User: The target is a DUF6314 domain-containing protein from Pseudomonadota: MRDLRGFLEGAWRLRRRLEDRRGGRCGRFDGAAVFAPAGGELVYRERGVLRLGRYQGRAGRVYRYRFPAPGRADVAFEDGAAFHALDLGDGRCVVEHRCRDDIYRGRFHVAGPDAWQVVWLVAGPRKDQILTAGYQRVA

The starting antibody Fv, numbered sequentially along each chain, is: VH: EVQLQESGAELMKPGASVKISCKATGYTFTKYFMEWIKQRPGHSLEWIGEILPAIGLAYYNEKVKGKVTFTADASSNTAYMQLSSLTSEDSAVYYCARTDLYNSYWGQGTTLTVSS VL: DIELTQSPATLSVTPGDSVSLSCRASQSVDKKLHWYQQKSHESPRLLIKYANKLQSGIPSRFSGSGSGTDFTLSINSVETEDFGVYFCQQSNSLTYTFGGGTKLDIK

Predicted complex (target, then binder):
């Protein structure tokens, strides 16, 4: 990937599956995500409907992406706190983030010019989750 | 450089429908959410929802469910809000806005007056 | 929905006075609390994002503070151009909500 910023920028159809192995529940998030220019960054914003058990509700997240090199990004939370680095030079990347006692391990894969996915494994004293997200480019 | 230009003031009768437009310039229309905000005279601002123009995905404040419909036309860089079954409670100024992490850009407002 | 309560409803001051406007949230909004100014017959103008991030082009006499449920907008040495209504707004949870506003009037 020679131009990760150019690859990500724009709108994506987002489908995410949540498997909560501790509680034995499965959930789905269906919606969209946008990487939009702002202040020299791409601001990631997602919106959609989360279905988890009987719960159904609107949900969304915000991340900041900075690009220190053509195939690399530094990803931060909305408040600017560091989340993880991302290197998709070879179209695959494994990342890790520690939040207190929880460890987040992410596996990113560029599946084609208009598709990518990430699987998060979240492990901690009260968490055992798999989040599988697929992104499909919207024109 | 970002500019949002709304349609002009509307005088409507109860029971009618109206469609307010918001034309965007100075940025890529399909890459940002567009928000709509209502302000009745002497009242605060009320966020009524948002649309992602790229796919027409809209989210509404529950209080306006069934009253309001958002659409967007990417070929004209224009977002629309339609209000149906108008009552005097719909008399307000309506703003479109595009807010990001750093900035907030607002239309000039469209005054809607509903009177018998 | 997260309710934002602003106080006072009206604040009458003389130019040169320093003032503080309060916004209280019904539950934590972390630092996702923003301040707008609205002058008569104008669209709202963003002053401060994320509790304390002053916007480009806004005079340095404006500042913001707070986190969680209690937030303050401060104006050091009010000028005649500052009169108008001030709104807080939260972006922590959908649906986004605004406070009821504080009107800053000349005494």
């Amino acid at each position: 990937m020679r131009d990760l910023r150019g690859f990500l920028e724009g709108a994506w159809r987002l489908r995410r599956r949540l498997e909560d192995r501790r509680g034995g529940r499965c959930g789905r998030f269906d919606g969209a995500a946008v990487f939009a220019p702002a202040g020299g960054e791409l601001v990631y914003r997602e919106r959609g409907v989360l279905r988890l058990g009987r719960y159904q509700g609107r949900a969304g997240r915000v991340y900041r992406y900075r690009f220190p090199a053509p195939g690399r990004a530094d990803v931060a939370f909305e408040d600017g706190a560091a989340f993880h680095a991302l290197d998709l030079g070879d179209g695959r990347c494994v990342v890790e983030h520690r939040c207190r006692d929880d460890i987040y391990r992410g596996r990113f894969h560029v599946a084609g010019p208009d598709a990518w996915q990430v699987v998060w494994l979240v492990a901690g004293p009260r968490k055992d989750q798999i989040l599988t997200a697929g992104y499909q480019r919207v024109a | 450089e970002v500019q949002l230009q709304e349609s002009g003031a509307e005088l409507m009768k109860p029971g009618a429908s109206v469609k307010i437009s918001c034309k965007a310039t100075g940025y890529t229309f399909t890459k940002y959410f567009m928000e709509w905000i209502k302000q009745r005279p002497g009242h605060s601002l009320e966020w009524i929802g948002e649309i992602l123009p790229a796919i027409g995905l809209a989210y509404y404040n529950e209080k306006v469910k069934g009253k309001v419909t958002f659409t967007a036309d990417a070929s004209s860089n224009t977002a629309y809000m339609q209000l149906s079954s108008l009552t005097s409670e719909d008399s307000a100024v309506y703003y479109c806005a595009r807010t990001d992490l750093y900035n907030s850009y607002w239309g000039q407002g469209t005054t809607l007056t509903v009177s018998s | 929905d997260i309710e934002l309560t602003q106080s006072p409803a009206t604040l009458s001051v003389t130019p040169g006075d320093s003032v503080s406007l309060s916004c209280r949230a019904s539950q934590s909004v972390d630092k996702k609390l923003h301040w707008y100014q609205q002058k008569s017959h104008e669209s709202p103008r963003l002053l401060i994002k994320y509790a304390n991030k002053l916007q480009s082009g806004i005079p340095s006499r404006f500042s913001g503070s707070g986190s969680g449920t209690d937030f303050t907008l401060s104006i050091n040495s009010v000028e005649t151009e500052d009169f108008g209504v001030y709104f807080c707004q939260q972006s922590n949870s959908l649906t986004y909500t605004f406070g009821g506003g504080t009107k800053l009037d000349i005494k």

Model: All structures and outcomes here come from computation, and none has been measured in an experiment.

User: What does heavy Leu52Tyr + Tyr102His do in the first round?

Model: Heavy Leu52 rests on target Val34, while heavy Tyr102 lies against target Ala38 and Gly39 and hydrogen-bonds to Glu41. Predicted binding is greatly reduced. The mutant cannot be placed reliably on the target, so there are no new contacts to interpret.

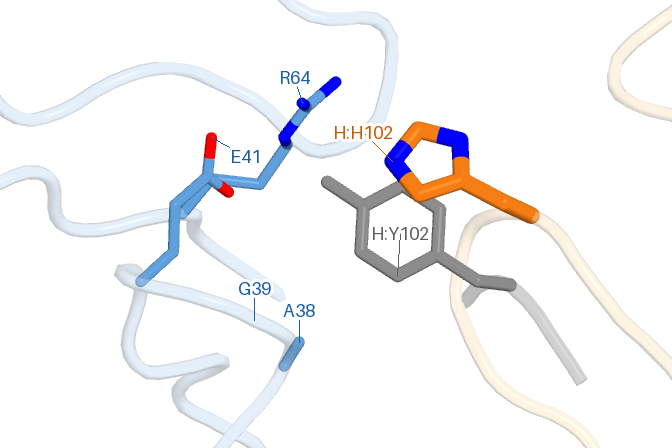
Heavy Tyr102His near target Ala38, Gly39, Glu41 and Arg64, with the old side chain gray, the new one orange and target residues blue. Here and below, any dashes link polar atoms that lie close in one sampled model; the text goes by what most predictions agree on, which may be fewer bonds.

User: And heavy Ala54Gly + Tyr102His?

Model: Heavy Ala54 only grazes target Ala11 and Val138, and heavy Tyr102 has the contacts just described. This pair also leaves predicted binding much reduced, with no dependable placement. Both rounds share the histidine, but neither tests it alone.

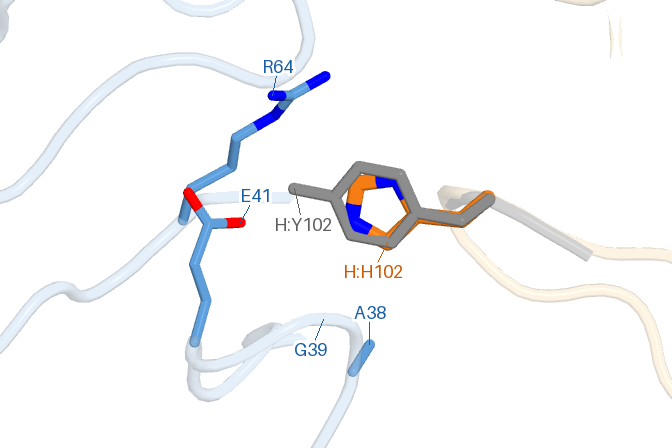
Heavy Tyr102His with target Ala38, Gly39, Glu41 and Arg64.

User: What about light Tyr96Arg?

Model: Light Tyr96 hydrogen-bonds to target Arg47. Predicted binding is improved, and this becomes the running best. The arginine sits near target Arg45 and Arg47, where like charges should repel, so its own contacts do not explain the gain. The benefit may be indirect, since heavy Phe33 now reaches target Val34 and heavy Leu57 reaches target Arg47.

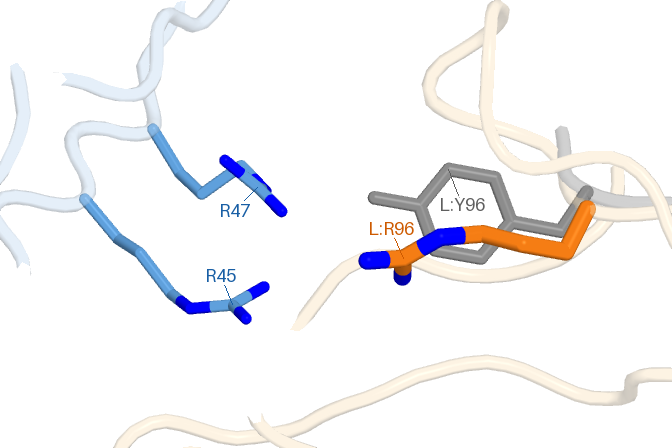
Light Tyr96Arg beside target Arg45 and Arg47.

User: How does heavy Lys31Tyr + Leu57Asp fare?

Model: Heavy Lys31 touches target Glu9 and Gly10, forming a salt bridge with the glutamate. Heavy Leu57 lies against target Gly31, Ala32 and Arg47. The pair improves predicted binding and is carried forward.

Heavy Tyr31 hydrogen-bonds to target Glu9 and covers Gly10 and Pro37. Heavy Asp57 forms a salt bridge with target Arg13, which heavy Ile55 now touches too. A ring against proline and an acid beside arginine are both plausible gains, though this round cannot separate them.

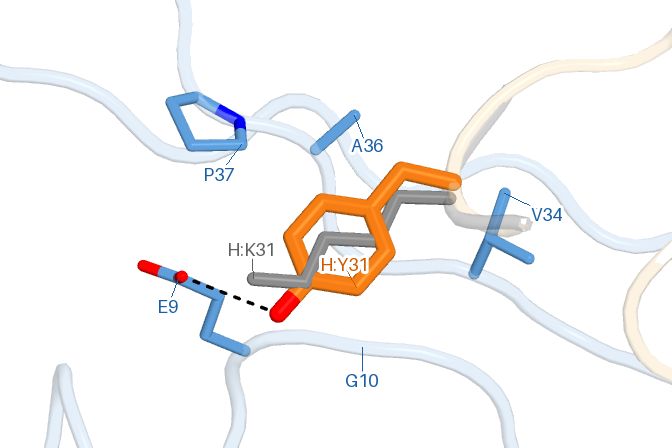
Heavy Lys31Tyr with target Glu9, Gly10, Val34, Ala36 and Pro37.

User: What happens with heavy Tyr31Ile + Tyr32Leu?

Model: Heavy Tyr31 spans target Glu9, Gly10 and Pro37, and heavy Tyr32 sits on target Ala36 with a hydrogen bond to the Pro37 backbone. Predicted binding is sharply reduced. Both replacements touch target Ala36, and the isoleucine also meets Gly10, but the tyrosines' hydrogen bonds are gone. Aliphatic side chains probably cannot stand in for both polar rings.

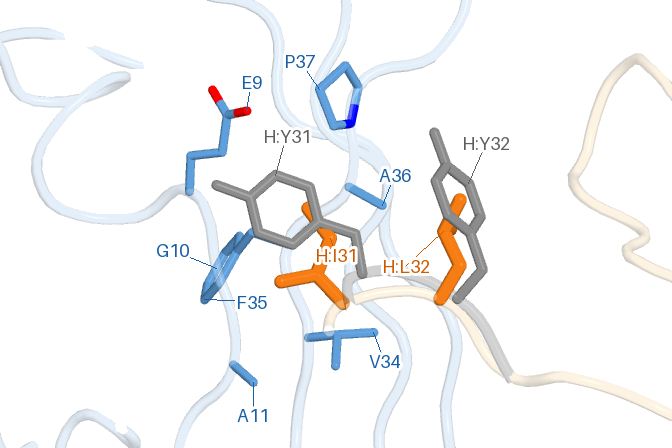
Heavy Tyr31Ile + Tyr32Leu near target Glu9, Gly10, Ala36 and Pro37.

User: And heavy Tyr102His by itself?

Model: In the running best, heavy Tyr102 touches target Ala38 and hydrogen-bonds to Glu41 and Arg64. Predicted binding is essentially unchanged, so the tyrosine stays. Histidine only brushes target Ala38 and Arg64, suggesting that those hydrogen bonds are dispensable here. The earlier losses may owe more to the partner mutations, although the background was different.

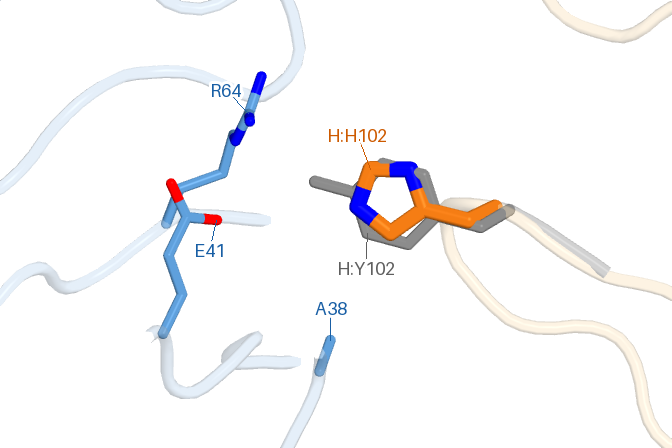
Heavy Tyr102His with target Ala38, Glu41 and Arg64.

User: What does heavy Leu101Arg do?

Model: Heavy Leu101, in CDR-H3, nestles against target Val43, Arg64 and Glu78. The mutation brings a large reduction in predicted binding. Of those partners, the arginine keeps only target Arg64, another positive charge, and heavy Tyr102 loses its hydrogen bond to that residue. Repulsion and lost nonpolar contact are the likely causes.

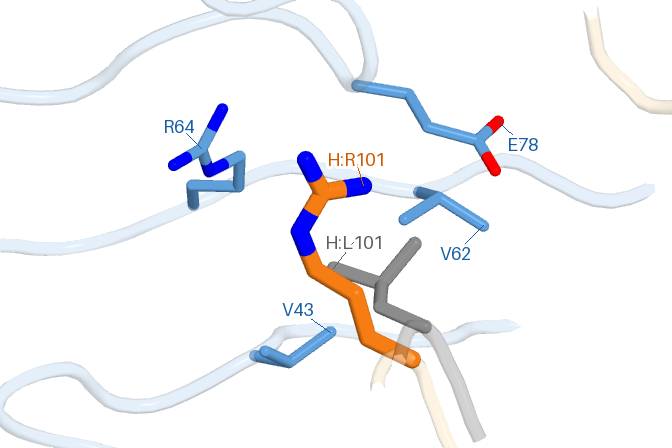
Heavy Leu101Arg among target Val43, Val62, Arg64 and Glu78.

User: How about heavy Thr99Asp + Ser104Val?

Model: Heavy Thr99 scarcely reaches target Arg45, and heavy Ser104 has no lasting contact with the target. Predicted binding is improved, and both mutations join the running best.

Heavy Asp99 engages target Arg45 through a salt bridge and a backbone hydrogen bond. Light Arg96 is no longer close to that arginine, while heavy Tyr31 loses its hydrogen bond to target Glu9. The new charge pair is the likeliest explanation, but heavy Val104, though still away from the target, could help indirectly.

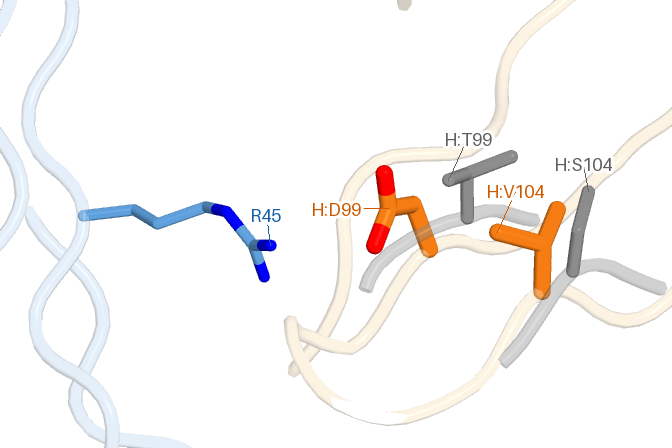
Heavy Thr99Asp + Ser104Val with target Arg45.

User: What comes of heavy Tyr31His?

Model: Heavy Tyr31 now simply lies over target Glu9, Gly10 and Pro37. Predicted binding holds about level, and the tyrosine is kept. Histidine still covers target Glu9 and Gly10 but misses Pro37, so a smaller ring seems sufficient.

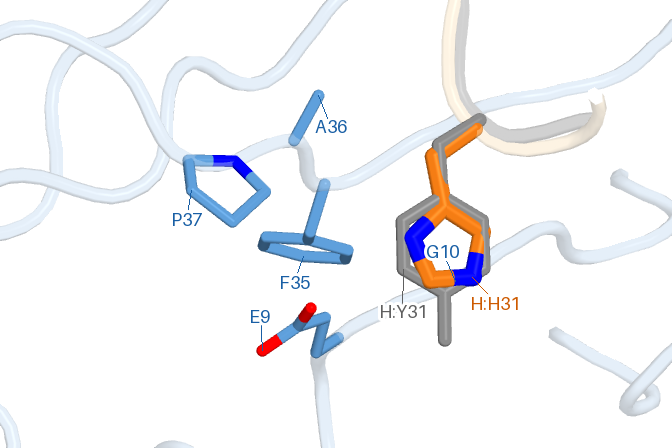
Heavy Tyr31His near target Glu9, Gly10 and Pro37.

User: And heavy Leu101Trp?

Model: Heavy Leu101 currently contacts target Val43, Val62, Arg64 and Glu78. With tryptophan, predicted binding is reduced. The ring adds a hydrogen bond to the target Glu78 backbone but loses Val62. Heavy Phe33 also leaves target Arg45, and heavy Tyr102 loses its hydrogen bond to target Arg64. The extra bulk probably unsettles its neighbors.

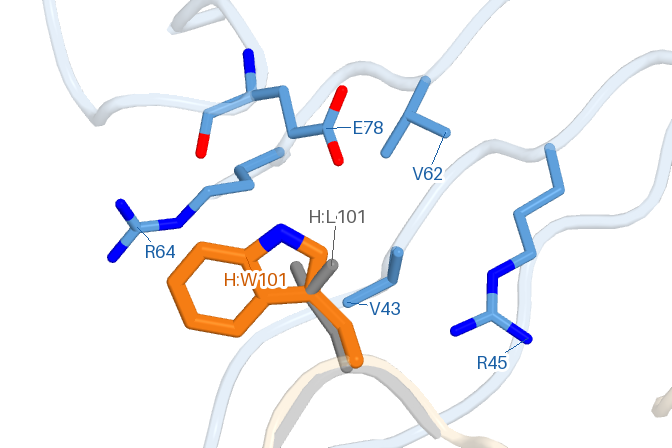
Heavy Leu101Trp among target Val43, Arg45, Val62, Arg64 and Glu78.

User: What about heavy Asp57Leu + light Arg96Tyr?

Model: Heavy Asp57 pairs with target Arg13, and light Arg96 sits near target Arg47. Restoring both starting residues greatly reduces predicted binding. The leucine touches only target Gly31, while the tyrosine regains its hydrogen bond to target Arg47. The salt bridge to target Arg13 disappears, as does the one between heavy Asp99 and target Arg45, which may account for the drop.

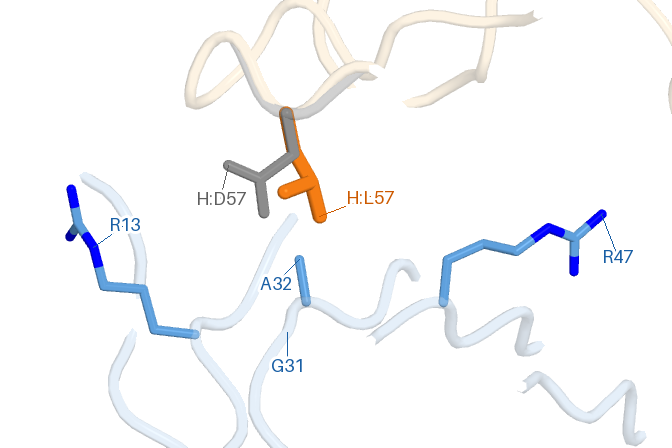
Heavy Asp57Leu with target Arg13, Gly31, Ala32 and Arg47.

User: How does heavy Tyr31Phe + Leu101Thr turn out?

Model: Heavy Tyr31 covers target Glu9, Gly10 and Pro37, and heavy Leu101 meets target Val43, Val62, Arg64 and Glu78. There is little change in predicted binding, and the running best stands. Phenylalanine keeps target Glu9 and Gly10, much as histidine did. Threonine keeps target Val43 and hydrogen-bonds to Arg45, perhaps making up for its smaller surface.

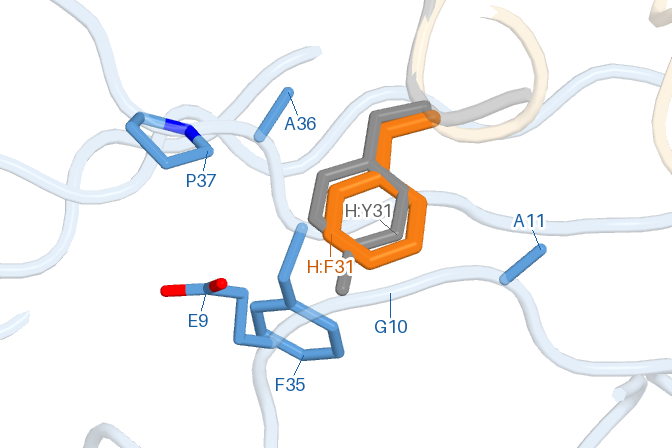
Heavy Tyr31Phe near target Glu9, Gly10 and Pro37.

User: And heavy Tyr102Leu + light Lys32Ala?

Model: Heavy Tyr102 lies along target Ala38, Gly39 and Glu41, hydrogen-bonding to Glu41 and Arg64. Light Lys32 forms a salt bridge with target Glu78. Predicted binding is much reduced. The leucine retains only target Ala38, and the alanine makes no stable contact. Since histidine was tolerated at heavy 102, the lost salt bridge is a reasonable suspect, but leucine may also be a poor substitute for a ring.

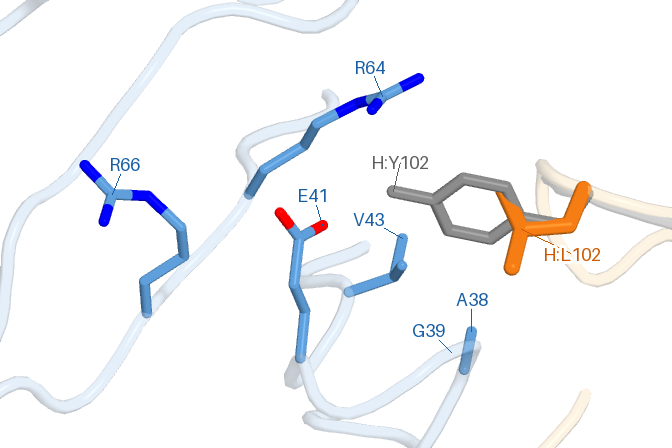
Heavy Tyr102Leu near target Ala38, Gly39, Glu41 and Arg64.

User: What does light Arg96Tyr do on its own?

Model: Light Arg96 sits close to the like-charged target Arg47. Predicted binding is reduced, though less than when heavy Asp57Leu came with it. Tyrosine again hydrogen-bonds to target Arg47, but heavy Asp99 loses its backbone hydrogen bond to target Arg45. The arginine may help position nearby loops, although the contacts leave that uncertain. The larger loss from the double mutation suggests that heavy Asp57 makes its own contribution.

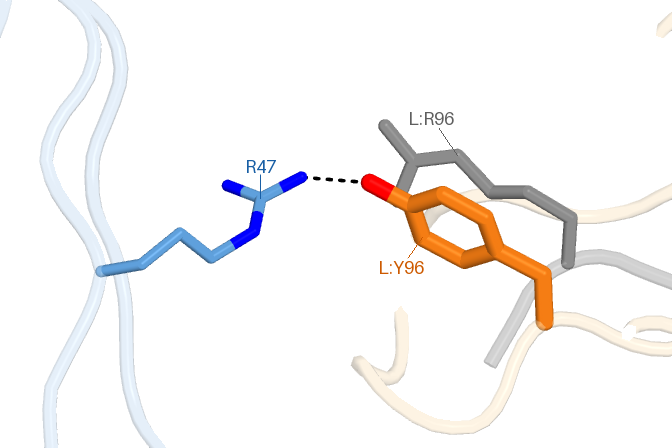
Light Arg96Tyr beside target Arg47.

User: What about heavy Leu52Tyr + Ile55Leu?

Model: In CDR-H2, heavy Leu52 rests on target Val34, and heavy Ile55 on target Arg13, Ala32 and Val138. The result is a steep reduction in predicted binding. Yet the leucine keeps the isoleucine's partners, and the tyrosine adds target Ala11, Ala32 and a hydrogen bond to the Ala33 backbone. These contacts do not explain the loss. Both designs with heavy Tyr52 fare badly, hinting that the ring is too large, but it is never tested alone.

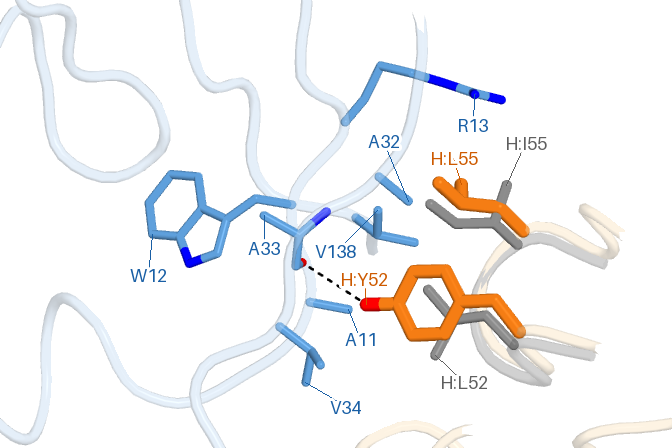
Heavy Leu52Tyr + Ile55Leu near target Ala11, Arg13, Ala32, Ala33, Val34 and Val138.

User: And heavy Phe33Ile?

Model: Heavy Phe33 lies against target Arg45 and Arg47. Predicted binding stays about the same, so phenylalanine remains. Isoleucine touches both arginines, while heavy Leu52 shifts from target Val34 to Ala32 and Arg47. Nonpolar bulk may matter more here than aromaticity.

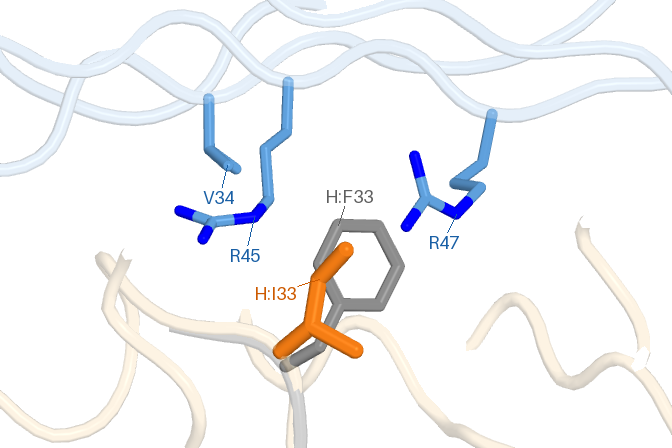
Heavy Phe33Ile with target Val34, Arg45 and Arg47.

User: How does heavy Asp100Leu + light Leu94Trp fare?

Model: Heavy Asp100 touches target Ala38, and light Leu94 lies against target Arg47, Arg58 and Ala59. Together the mutations reduce predicted binding. Tryptophan keeps the same partners, while the new leucine meets target Ala36 and Val43. Heavy Asp99 loses both its salt bridge and its hydrogen bond to target Arg45, which pairs with heavy Glu35 and Glu50 instead. That rearrangement may be the cost, though it cannot be assigned to either mutation.

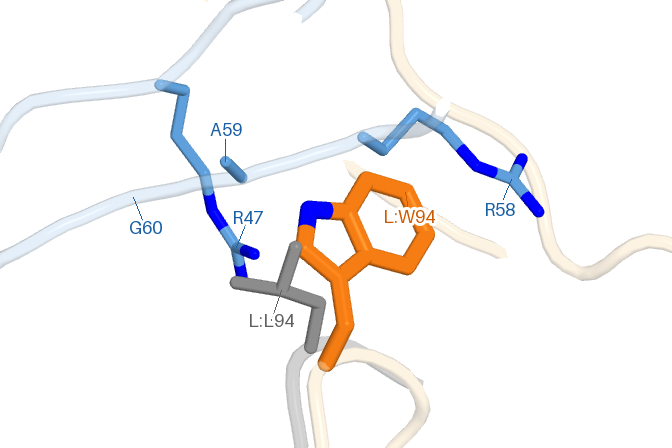
Light Leu94Trp with target Arg47, Arg58, Ala59 and Gly60.

User: Which design is best overall?

Model: It is the one carrying heavy Lys31Tyr + Leu57Asp + Thr99Asp + Ser104Val and light Tyr96Arg. Its predicted binding is greatly improved over the start, and its interface is modelled with confidence.

Its sequence is: VH: EVQLQESGAELMKPGASVKISCKATGYTFTYYFMEWIKQRPGHSLEWIGEILPAIGDAYYNEKVKGKVTFTADASSNTAYMQLSSLTSEDSAVYYCARDDLYNVYWGQGTTLTVSS VL: DIELTQSPATLSVTPGDSVSLSCRASQSVDKKLHWYQQKSHESPRLLIKYANKLQSGIPSRFSGSGSGTDFTLSINSVETEDFGVYFCQQSNSLTRTFGGGTKLDIK

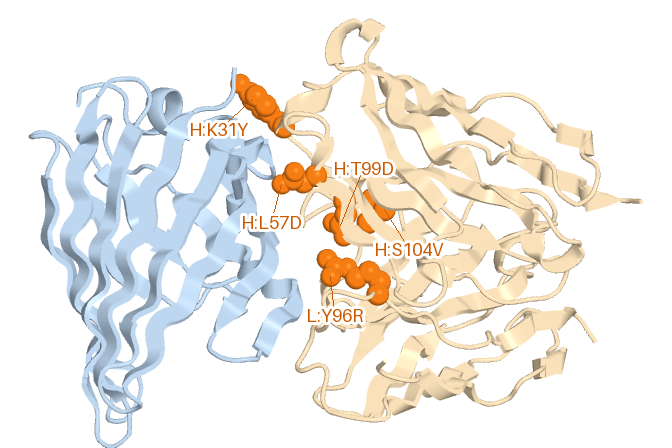
The whole final complex, with the target pale blue, the binder pale orange and side chains that differ from the start as orange spheres.

User: So what does this target want from a binder?

Model: The predictions favor complementary charges on an arginine-rich face. Heavy Asp57 pairs with target Arg13, heavy Asp99 with target Arg45, and heavy Glu50 with target Arg47, while light Lys32 and Tyr50 engage target Glu78. Light Arg96 is the exception, preferred over tyrosine despite the positive charge nearby.

Around these pairs, the predictions favor a ring at heavy 31 over target Glu9 and Gly10, with heavy Tyr32 beside it bonding to the target Pro37 backbone. Heavy 33 accepts phenylalanine or isoleucine, and heavy 102 accepts tyrosine or histidine. Heavy 101 suits a modest, uncharged side chain against target Val43. Heavy Leu52 and Ile55 cover the nonpolar patch at target Ala32, Val34 and Val138, and heavy Tyr59 and light Leu94 lie along target Arg47 and Arg58.

The predictions disfavor arginine or tryptophan at heavy 101, and aliphatic residues at heavy 31 and 32 together. Tyrosine at heavy 52 and removal of light Lys32 also look risky, though both appear only alongside other mutations. Designs that give up the salt bridges to target Arg13, Arg45 or Glu78 consistently have reduced predicted binding, even when they gain contacts elsewhere.